An exposed stretch of backbone needs hydrogen-bond partners, a patch of prolines and aliphatic side chains needs cover from water, and the charged groups nearby need either water or a countercharge. A binder meets all of these demands at one site on the acyl-CoA N-acyltransferase of Neohortaea acidophila.

Target sequence: MTDAWASKRLVYRAVEKGDHDALLKTLDSDAESFINISSALPAPLGKKDMEEYYEYLQKKLLAVAICLPAPPVSNTQDGGTPPQPIPIGVISLEEIPARHHQHRGSEIAVNVVKEYRGKGYGTEAIEWALDWGFEYAGLHRIGIVAFAYNAGAVRLYERMGFAREGVKRDCIYSKGRFWDVVLLSMLEEEWRARGKK

Starting minibinder, 89 residues: GLKIRILTLEYELNEDDDDGDDDEDGEKYTLIVNIIIIDGELLVILDNGKKIEEAKTIKELKKAFRKVSKNGQVKDITVHVAKQMLANQ

Computed backbone of the complex, before any changes:
Amino acid sequence: MTDAWASKRLVYRAVEKGDHDALLKTLDSDAESFINISSALPAPLGKKDMEEYYEYLQKKLLAVAICLPAPPVSNTQDGGTPPQPIPIGVISLEEIPARHHQHRGSEIAVNVVKEYRGKGYGTEAIEWALDWGFEYAGLHRIGIVAFAYNAGAVRLYERMGFAREGVKRDCIYSKGRFWDVVLLSMLEEEWRARGKK
Amino acid sequence: GLKIRILTLEYELNEDDDDGDDDEDGEKYTLIVNIIIIDGELLVILDNGKKIEEAKTIKELKKAFRKVSKNGQVKDITVHVAKQMLANQ
Repeated sequence: MTDAWASKRLVYRAVEKGDHDALLKTLDSDAESFINISSALPAPLGKKDMEEYYEYLQKKLLAVAICLPAPPVSNTQDGGTPPQPIPIGVISLEEIPARHHQHRGSEIAVNVVKEYRGKGYGTEAIEWALDWGFEYAGLHRIGIVAFAYNAGAVRLYERMGFAREGVKRDCIYSKGRFWDVVLLSMLEEEWRARGKK
Repeated sequence: GLKIRILTLEYELNEDDDDGDDDEDGEKYTLIVNIIIIDGELLVILDNGKKIEEAKTIKELKKAFRKVSKNGQVKDITVHVAKQMLANQ
């Protein structure tokens, strides 16, 4: 049994202004890392970009820091601040405008900083967000998108049970060529059928 | 004098704890992690009750951790905390 703000290896909390400075610093380490998480023109990010990202997240249906839990300290002779949960990423569900609430749909966006990628943390966070969206937010469908040059993400989402809905053709320019965006989604009944494993 | 900072982490883990069911009755062990800064230099001592390993750098720590535990999450936390203590002096 998982509390609303935790999963097996992760805890989730509100994004604070200080968190996004650390998280985004890792994201702009090179253009390759940047384009795997954003369709924006890659550029070094500054303080204004961080403030804009924080405000952008405040508009979401849900936006939380993905954190490793604080370790269980049994003794200390350090005098410093006790260890705190370690933010390693952000996961969000897109805003539902008030006059569109009847559609009961949203979209996941997830980013895990490079150091912690490839360890299943992103998958665990997506599963947590699906549970939150279907069990608490009353959603009927939850979407996710992947850039076609990120074949690993496409395969992962399909393995998780997202159904491929379509492709937006040549809508992303990167590295001298155009790429598709792959659209995927999960319906409430599909998610509940998975729960019988 | 000699400036020493110590942080001790104590985990209750299962032998195959990297992705197993926490309710299973696998072999349990306690992992004790002592993260020590001595005049700005790192020393980490890892003790799982059967083995004791030590490391003096972050690179050594990643390697030594695998000798006492398969738990990747606990490794990630341990490495992060060691880096933070080292950066803070």

Every structure and every change in binding here comes from computation, not measurement.

The binder's first strand runs along target residues P72 to D78, pairing backbone to backbone. Its second helix covers the target's L68, P69, P71 and I86 and reaches R9, E115, Y116, K119 and Y121. Each mutant carries one or more swaps in the binder and is compared with the reference, the best design so far, beginning with the starting sequence.

The combination E10D, I77Q and H80Y is likely, relative to the reference, highly detrimental to binding. In the reference, binder E10 hydrogen-bonds to target S74, while binder I77 and H80 lie against the nonpolar patch. The mutant cannot be placed reliably on the target. A polar amide at position 77 is a plausible cause, but the swaps are not separated.

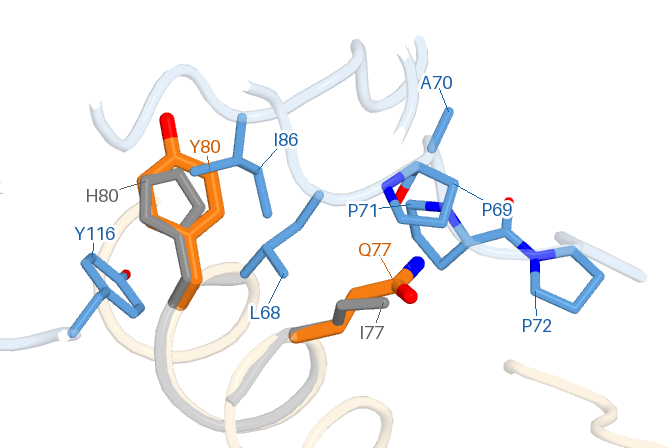
I77Q and H80Y are overlaid on the reference pose near target L68, P69, P71 and I86, with old side chains gray, new ones orange and target residues blue. Only one of the repeated predictions is pictured each time, with dashes for its possible hydrogen bonds; the text follows the consensus of the predictions, so the two can differ.

Due to K83R, the predicted interaction is severely undermined. Binder K83, on the second helix, forms a salt bridge with target E115; with arginine, no dependable complex emerges. Since the charge is kept, the shape or reach of the charged group may matter.

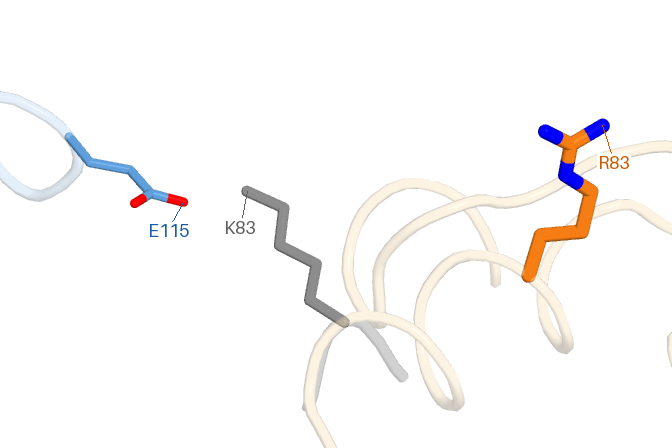
K83R is overlaid on the reference pose beside target E115.

The V74A form of the binder is expected to grip the target more tightly. Neither residue at this helix position makes lasting contact with the target. Elsewhere, binder L9 gains contact with target P72 and binder D76 with target Y121, so the smaller side chain may let the interface settle differently. Binder I6 loses its packing against target Q77, and binder K75 comes near the like-charged target K119. This mutant becomes the reference.

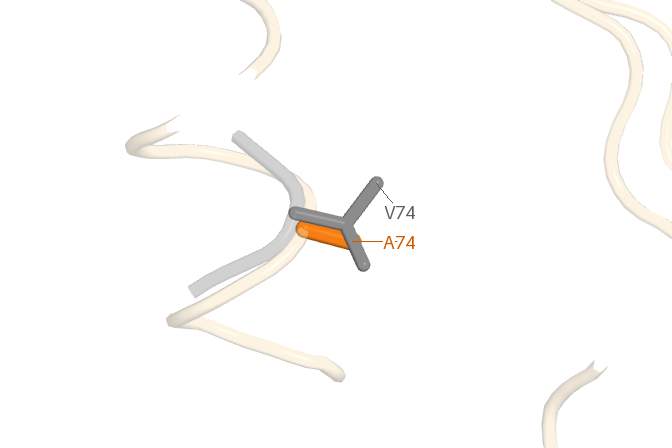
V74A is shown, with no target residue near enough to draw.

Against this reference, L7I, Q73L and Q84E are predicted to make a far poorer binder. Beforehand, binder L7 rests on target V73, binder Q73 hydrogen-bonds to the backbone of target R9, and binder Q84 has no stable partner. The mutant yields no trustworthy arrangement, so blame cannot be assigned from it alone.

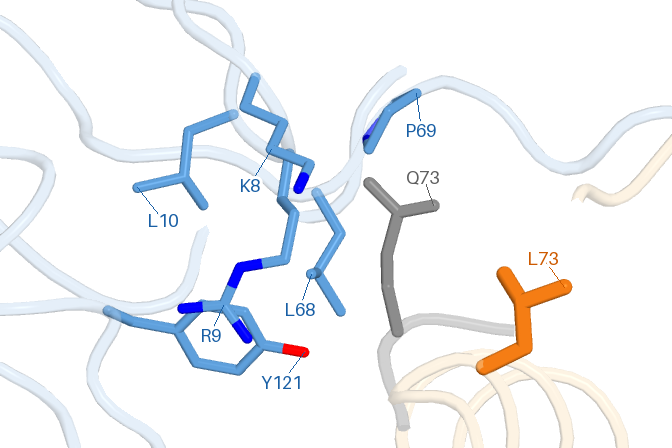
Q73L is superimposed on the reference pose among target R9, L68, P69 and Y121.

The computed outcome of Q73L alone is a large loss of engagement. The binder's glutamine lies against target R9 and P69, and leucine cannot reproduce its side-chain hydrogen bonding. No reliable complex results, suggesting that in this background nothing makes up for the lost polar contact.

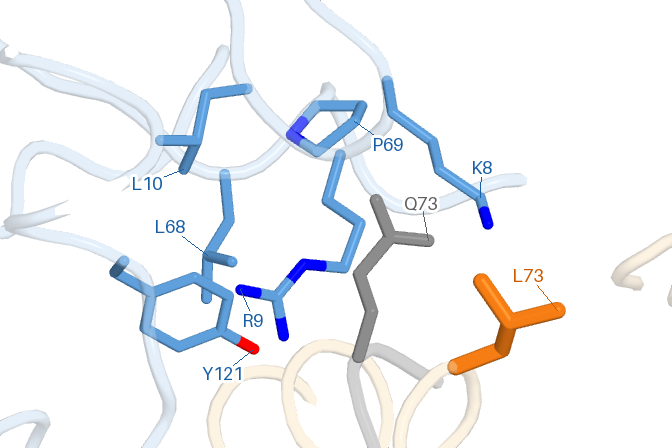
The single swap Q73L is overlaid near target R9, L68, P69 and Y121.

L7I by itself is likely very harmful to binding. The original leucine leans on target V73, whereas the mutant has no well-defined placement. Isoleucine is the same size but branches closer to the backbone, which may fit poorly where the strands pair.

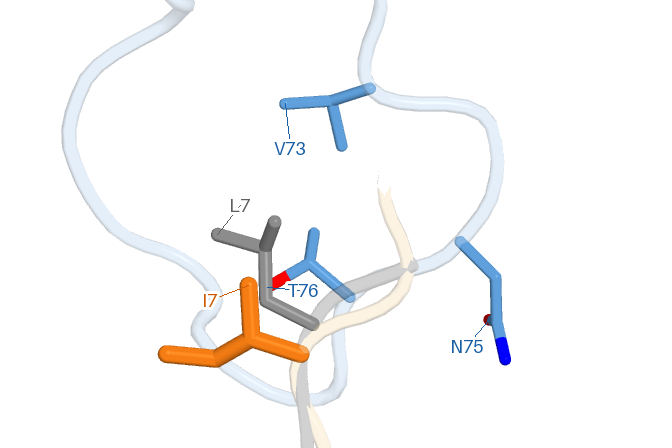
L7I is laid onto the reference pose beside target V73, N75 and T76.

Due to I32T, Q73L and K75E together, the modelled interaction is reinforced. Binder L73 gives up the hydrogen bond to target R9, still touches R9 and P69, and extends to target L68 and Y121, good nonpolar partners for leucine. K75E removes a positive charge near target K119 without forming a stable salt bridge. Position 32, on the binder's second strand, stays out of the interface. Binder L7 gains target T76, while binder L9 loses target P71.

Notice that Q73L was damaging alone, so its effect depends on its companions. Relief of charge repulsion is a reasonable inference, but I32T may also contribute. All three swaps pass into the new reference.

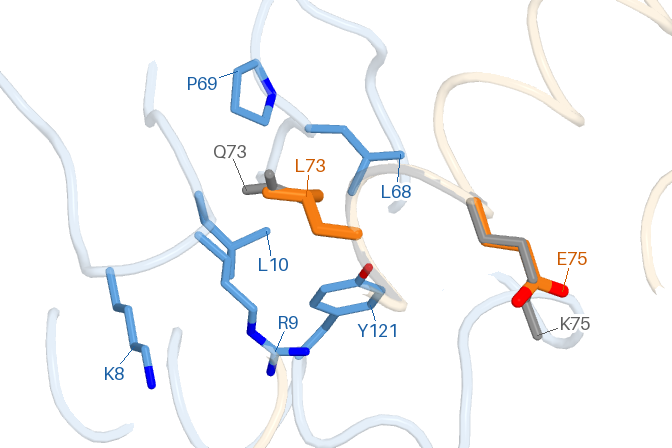
Q73L and K75E appear with target R9, L68, P69 and Y121.

The G20D form is predicted to hold the target less tightly. G20, in a binder loop, only grazes target K8, and aspartate finds no lasting partner. The binder shifts: its T8 loses backbone pairing with target S74 and N75, and its I6 pairs with S74 instead. Glycine may permit a loop shape that keeps the strand in register.

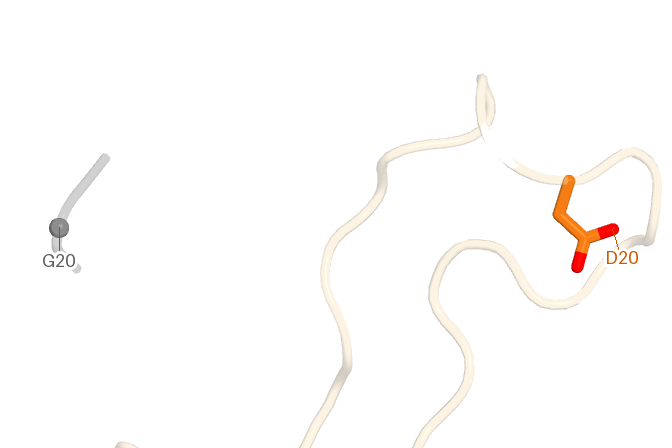
G20D is shown with the old binder laid onto the new pose and no target residue in range.

Against the reference, N14S, L73V and A74V are predicted to leave a poorer binder. Binder V73 retains target R9 and Y121 but no longer reaches L68 or P69, and binder V81 loses target P71. Binder positions 14 and 74 make no sustained contact before or after. Valine may be too short at 73, although undoing the helpful V74A could also account for the loss.

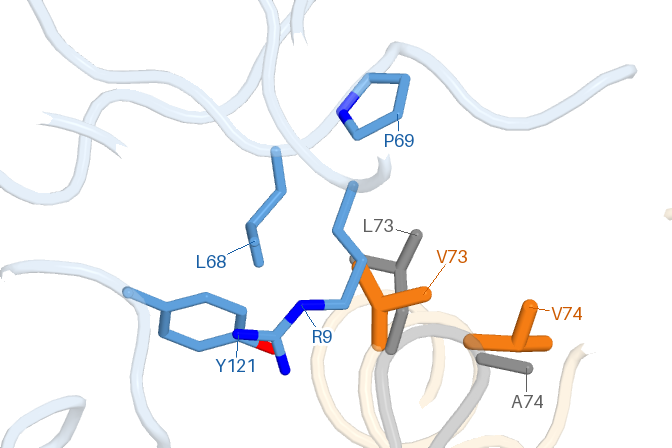
L73V and A74V appear with target R9, L68, P69 and Y121.

For D76I, the modelled outcome is a steep loss of engagement. Isoleucine on the binder's helix still touches target Y116, K119 and Y121, but the aspartate's salt bridge to K119 and hydrogen bond to Y121 disappear. Binder L73 also loses target Y121. A new hydrogen bond from binder H80 to target Y116 does not compensate, so this spot appears to need the carboxylate's polar bonds as well as its bulk.

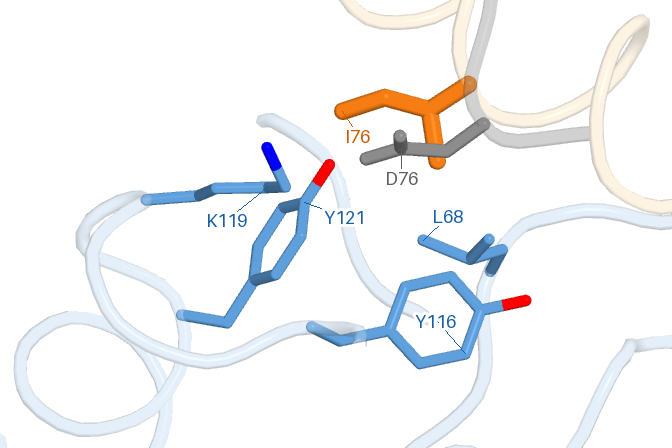
D76I is shown among target L68, Y116, K119 and Y121.

The set R5K, L9F and E10L is likely detrimental to binding. Binder K5 just brushes target Q77, where arginine also brushed D78. Binder F9 adds target P71 to its contacts with P72 and V73, and binder L10 keeps the backbone bond to target P72 and the contact with S74. These largely preserved contacts do not explain the decline.

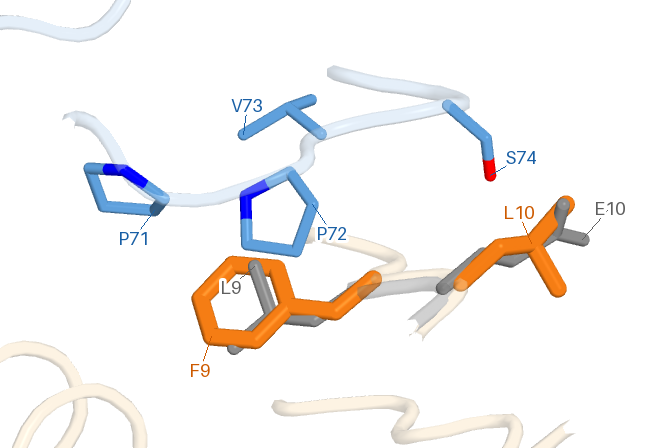
L9F and E10L lie alongside target P71, P72, V73 and S74.

With T8I, I52T and A74V, the computed interaction is undermined. Binder I8 keeps backbone pairing with target S74 and N75, trading threonine's hydrogen bond to N75 for packing. Binder positions 52, on the fourth strand, and 74 have no persistent target partner. Binder L7 loses target T76, and binder D76 loses the packing against target Y121 that arrived with V74A. That casts suspicion on the returning valine without proving it responsible.

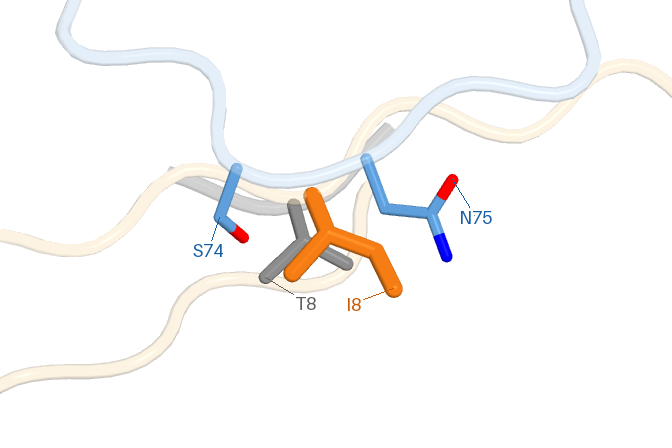
T8I is shown beside target S74 and N75.

The V81Q form is expected to grip the target far less tightly. V81 on the binder's helix sits against the ring of target P71, and the mutant finds no convincing bound position. A longer, polar side chain probably suits this nonpolar surface badly, because the ring offers an amide no hydrogen bonds.

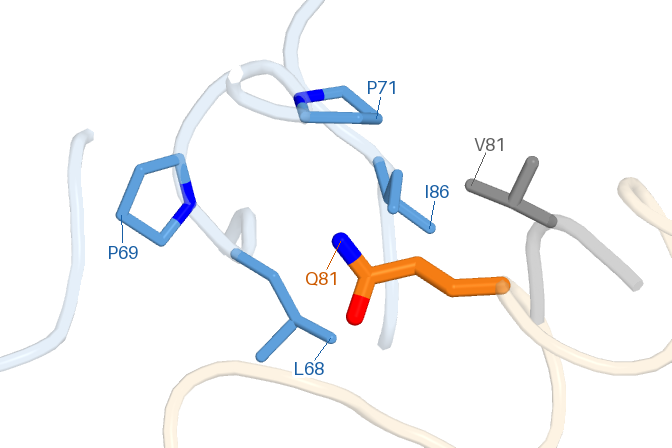
V81Q is overlaid on the reference pose near target L68, P69, P71 and I86.

Against the reference, L2K is predicted to leave binding essentially unchanged. Neither leucine nor lysine in this binder loop stays in touch with the target, which presumably explains why the added charge is tolerated. The swap is not carried forward.

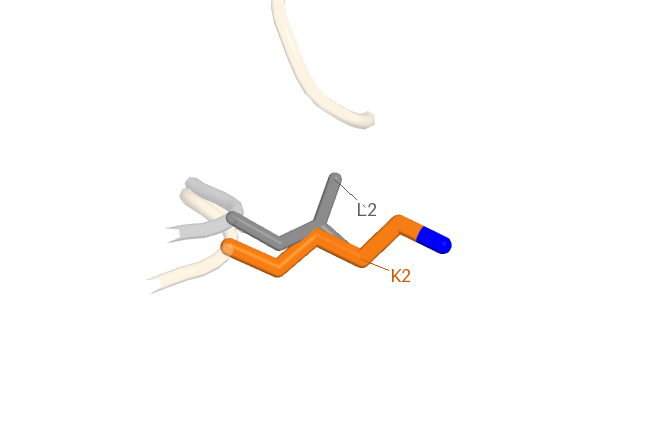
L2K is shown, with no target residue close enough to include.

The predicted outcome of T8I alone is no appreciable change. Isoleucine rests against target N75 in place of threonine's hydrogen bond, and backbone pairing with target S74 persists. The hydroxyl therefore seems dispensable, and the earlier loss with I52T and A74V more likely stems from those swaps or from the combination. The reference keeps T8.

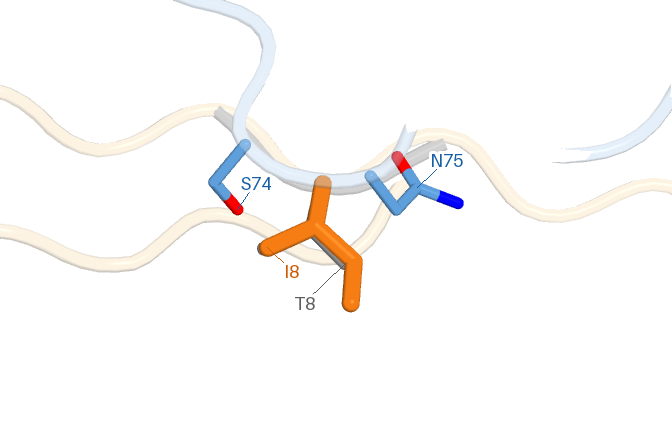
The single swap T8I appears next to target S74 and N75.

Together, T8Y, Y11W and H80M are likely to be strongly detrimental to binding. Binder Y8 touches target N75 but no longer hydrogen-bonds to it, through either backbone or side chain. Binder W11 stays on target P72, binder M80 adds target Y116 to I86, and binder L73 loses target L68. Weakened strand pairing may contribute, though no single swap can be blamed.

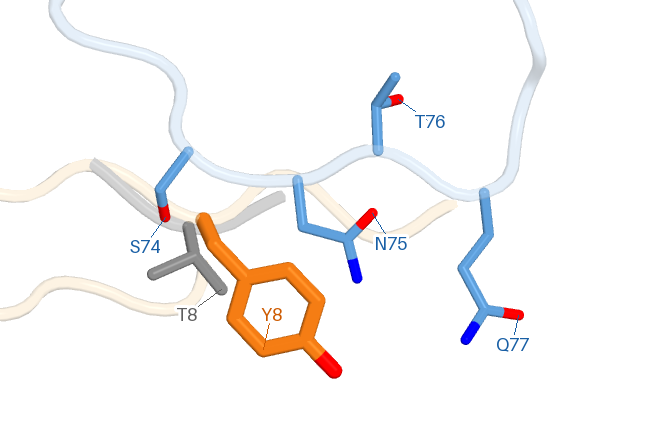
T8Y is shown with target S74, N75, T76 and Q77.

Due to T8D, the interaction is expected to be badly undermined. Binder T8 pairs with target S74 and N75, but the aspartate mutant gives no credible complex. Threonine and isoleucine both branch at the beta carbon and favor extended strands; charged aspartate is a poor strand former, which may explain the difference.

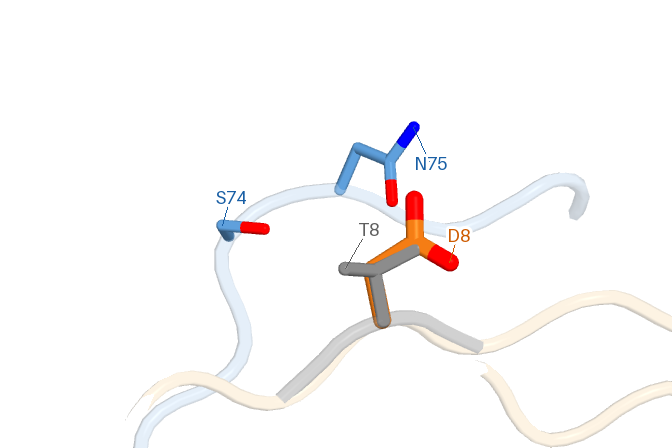
T8D is superimposed on the reference pose by target S74 and N75.

The form carrying I6L, T8N and H80V is predicted to grip much less tightly. In the reference, binder I6 pairs with the backbone of target Q77, binder T8 with target S74 and N75, and binder H80 covers target I86. The mutant's placement is too uncertain to read contacts from. Losing beta branching in the strand fits the pattern at position 8, but H80V could matter as well.

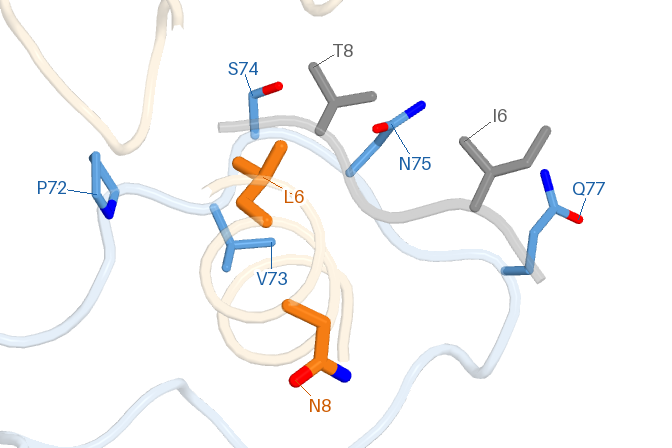
T8N and I6L are overlaid on the reference pose along target P72, V73, S74, N75 and Q77.

The best design overall carries I32T, Q73L, V74A and K75E. It is predicted to bind far better than the start, and its interface is modelled with confidence.

Final sequence: GLKIRILTLEYELNEDDDDGDDDEDGEKYTLTVNIIIIDGELLVILDNGKKIEEAKTIKELKKAFRKVSKNGLAEDITVHVAKQMLANQ

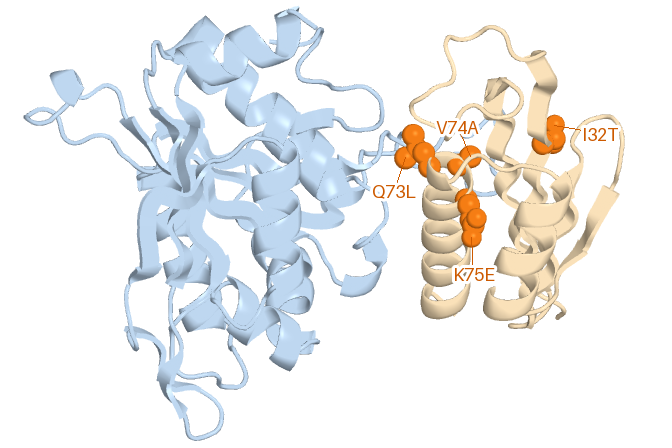
The whole final complex has the target in pale blue and the binder in pale orange, with side chains that differ from the start as orange spheres.

For this target, the predictions favor a binder strand whose positions 6, 8 and 10 pair with the target backbone between P72 and Q77. They favor leucine at binder position 7 and a beta-branched residue, threonine or isoleucine, at 8, with binder L9 and Y11 covering target P72.

On the binder's helix, they favor nonpolar I77 and V81 over the target's nonpolar patch, with H80 alongside, and a small alanine at 74. Leucine at 73 is favored only in the company of binder T32 and E75. The preferred polar anchors are binder D76, facing target K119 and Y121, and binder K83, facing target E115.

The predictions argue against aspartate at binder positions 8 or 20, a polar side chain at 81, and a nonpolar replacement at 76. Even the conservative-looking swaps L7I and K83R are best avoided.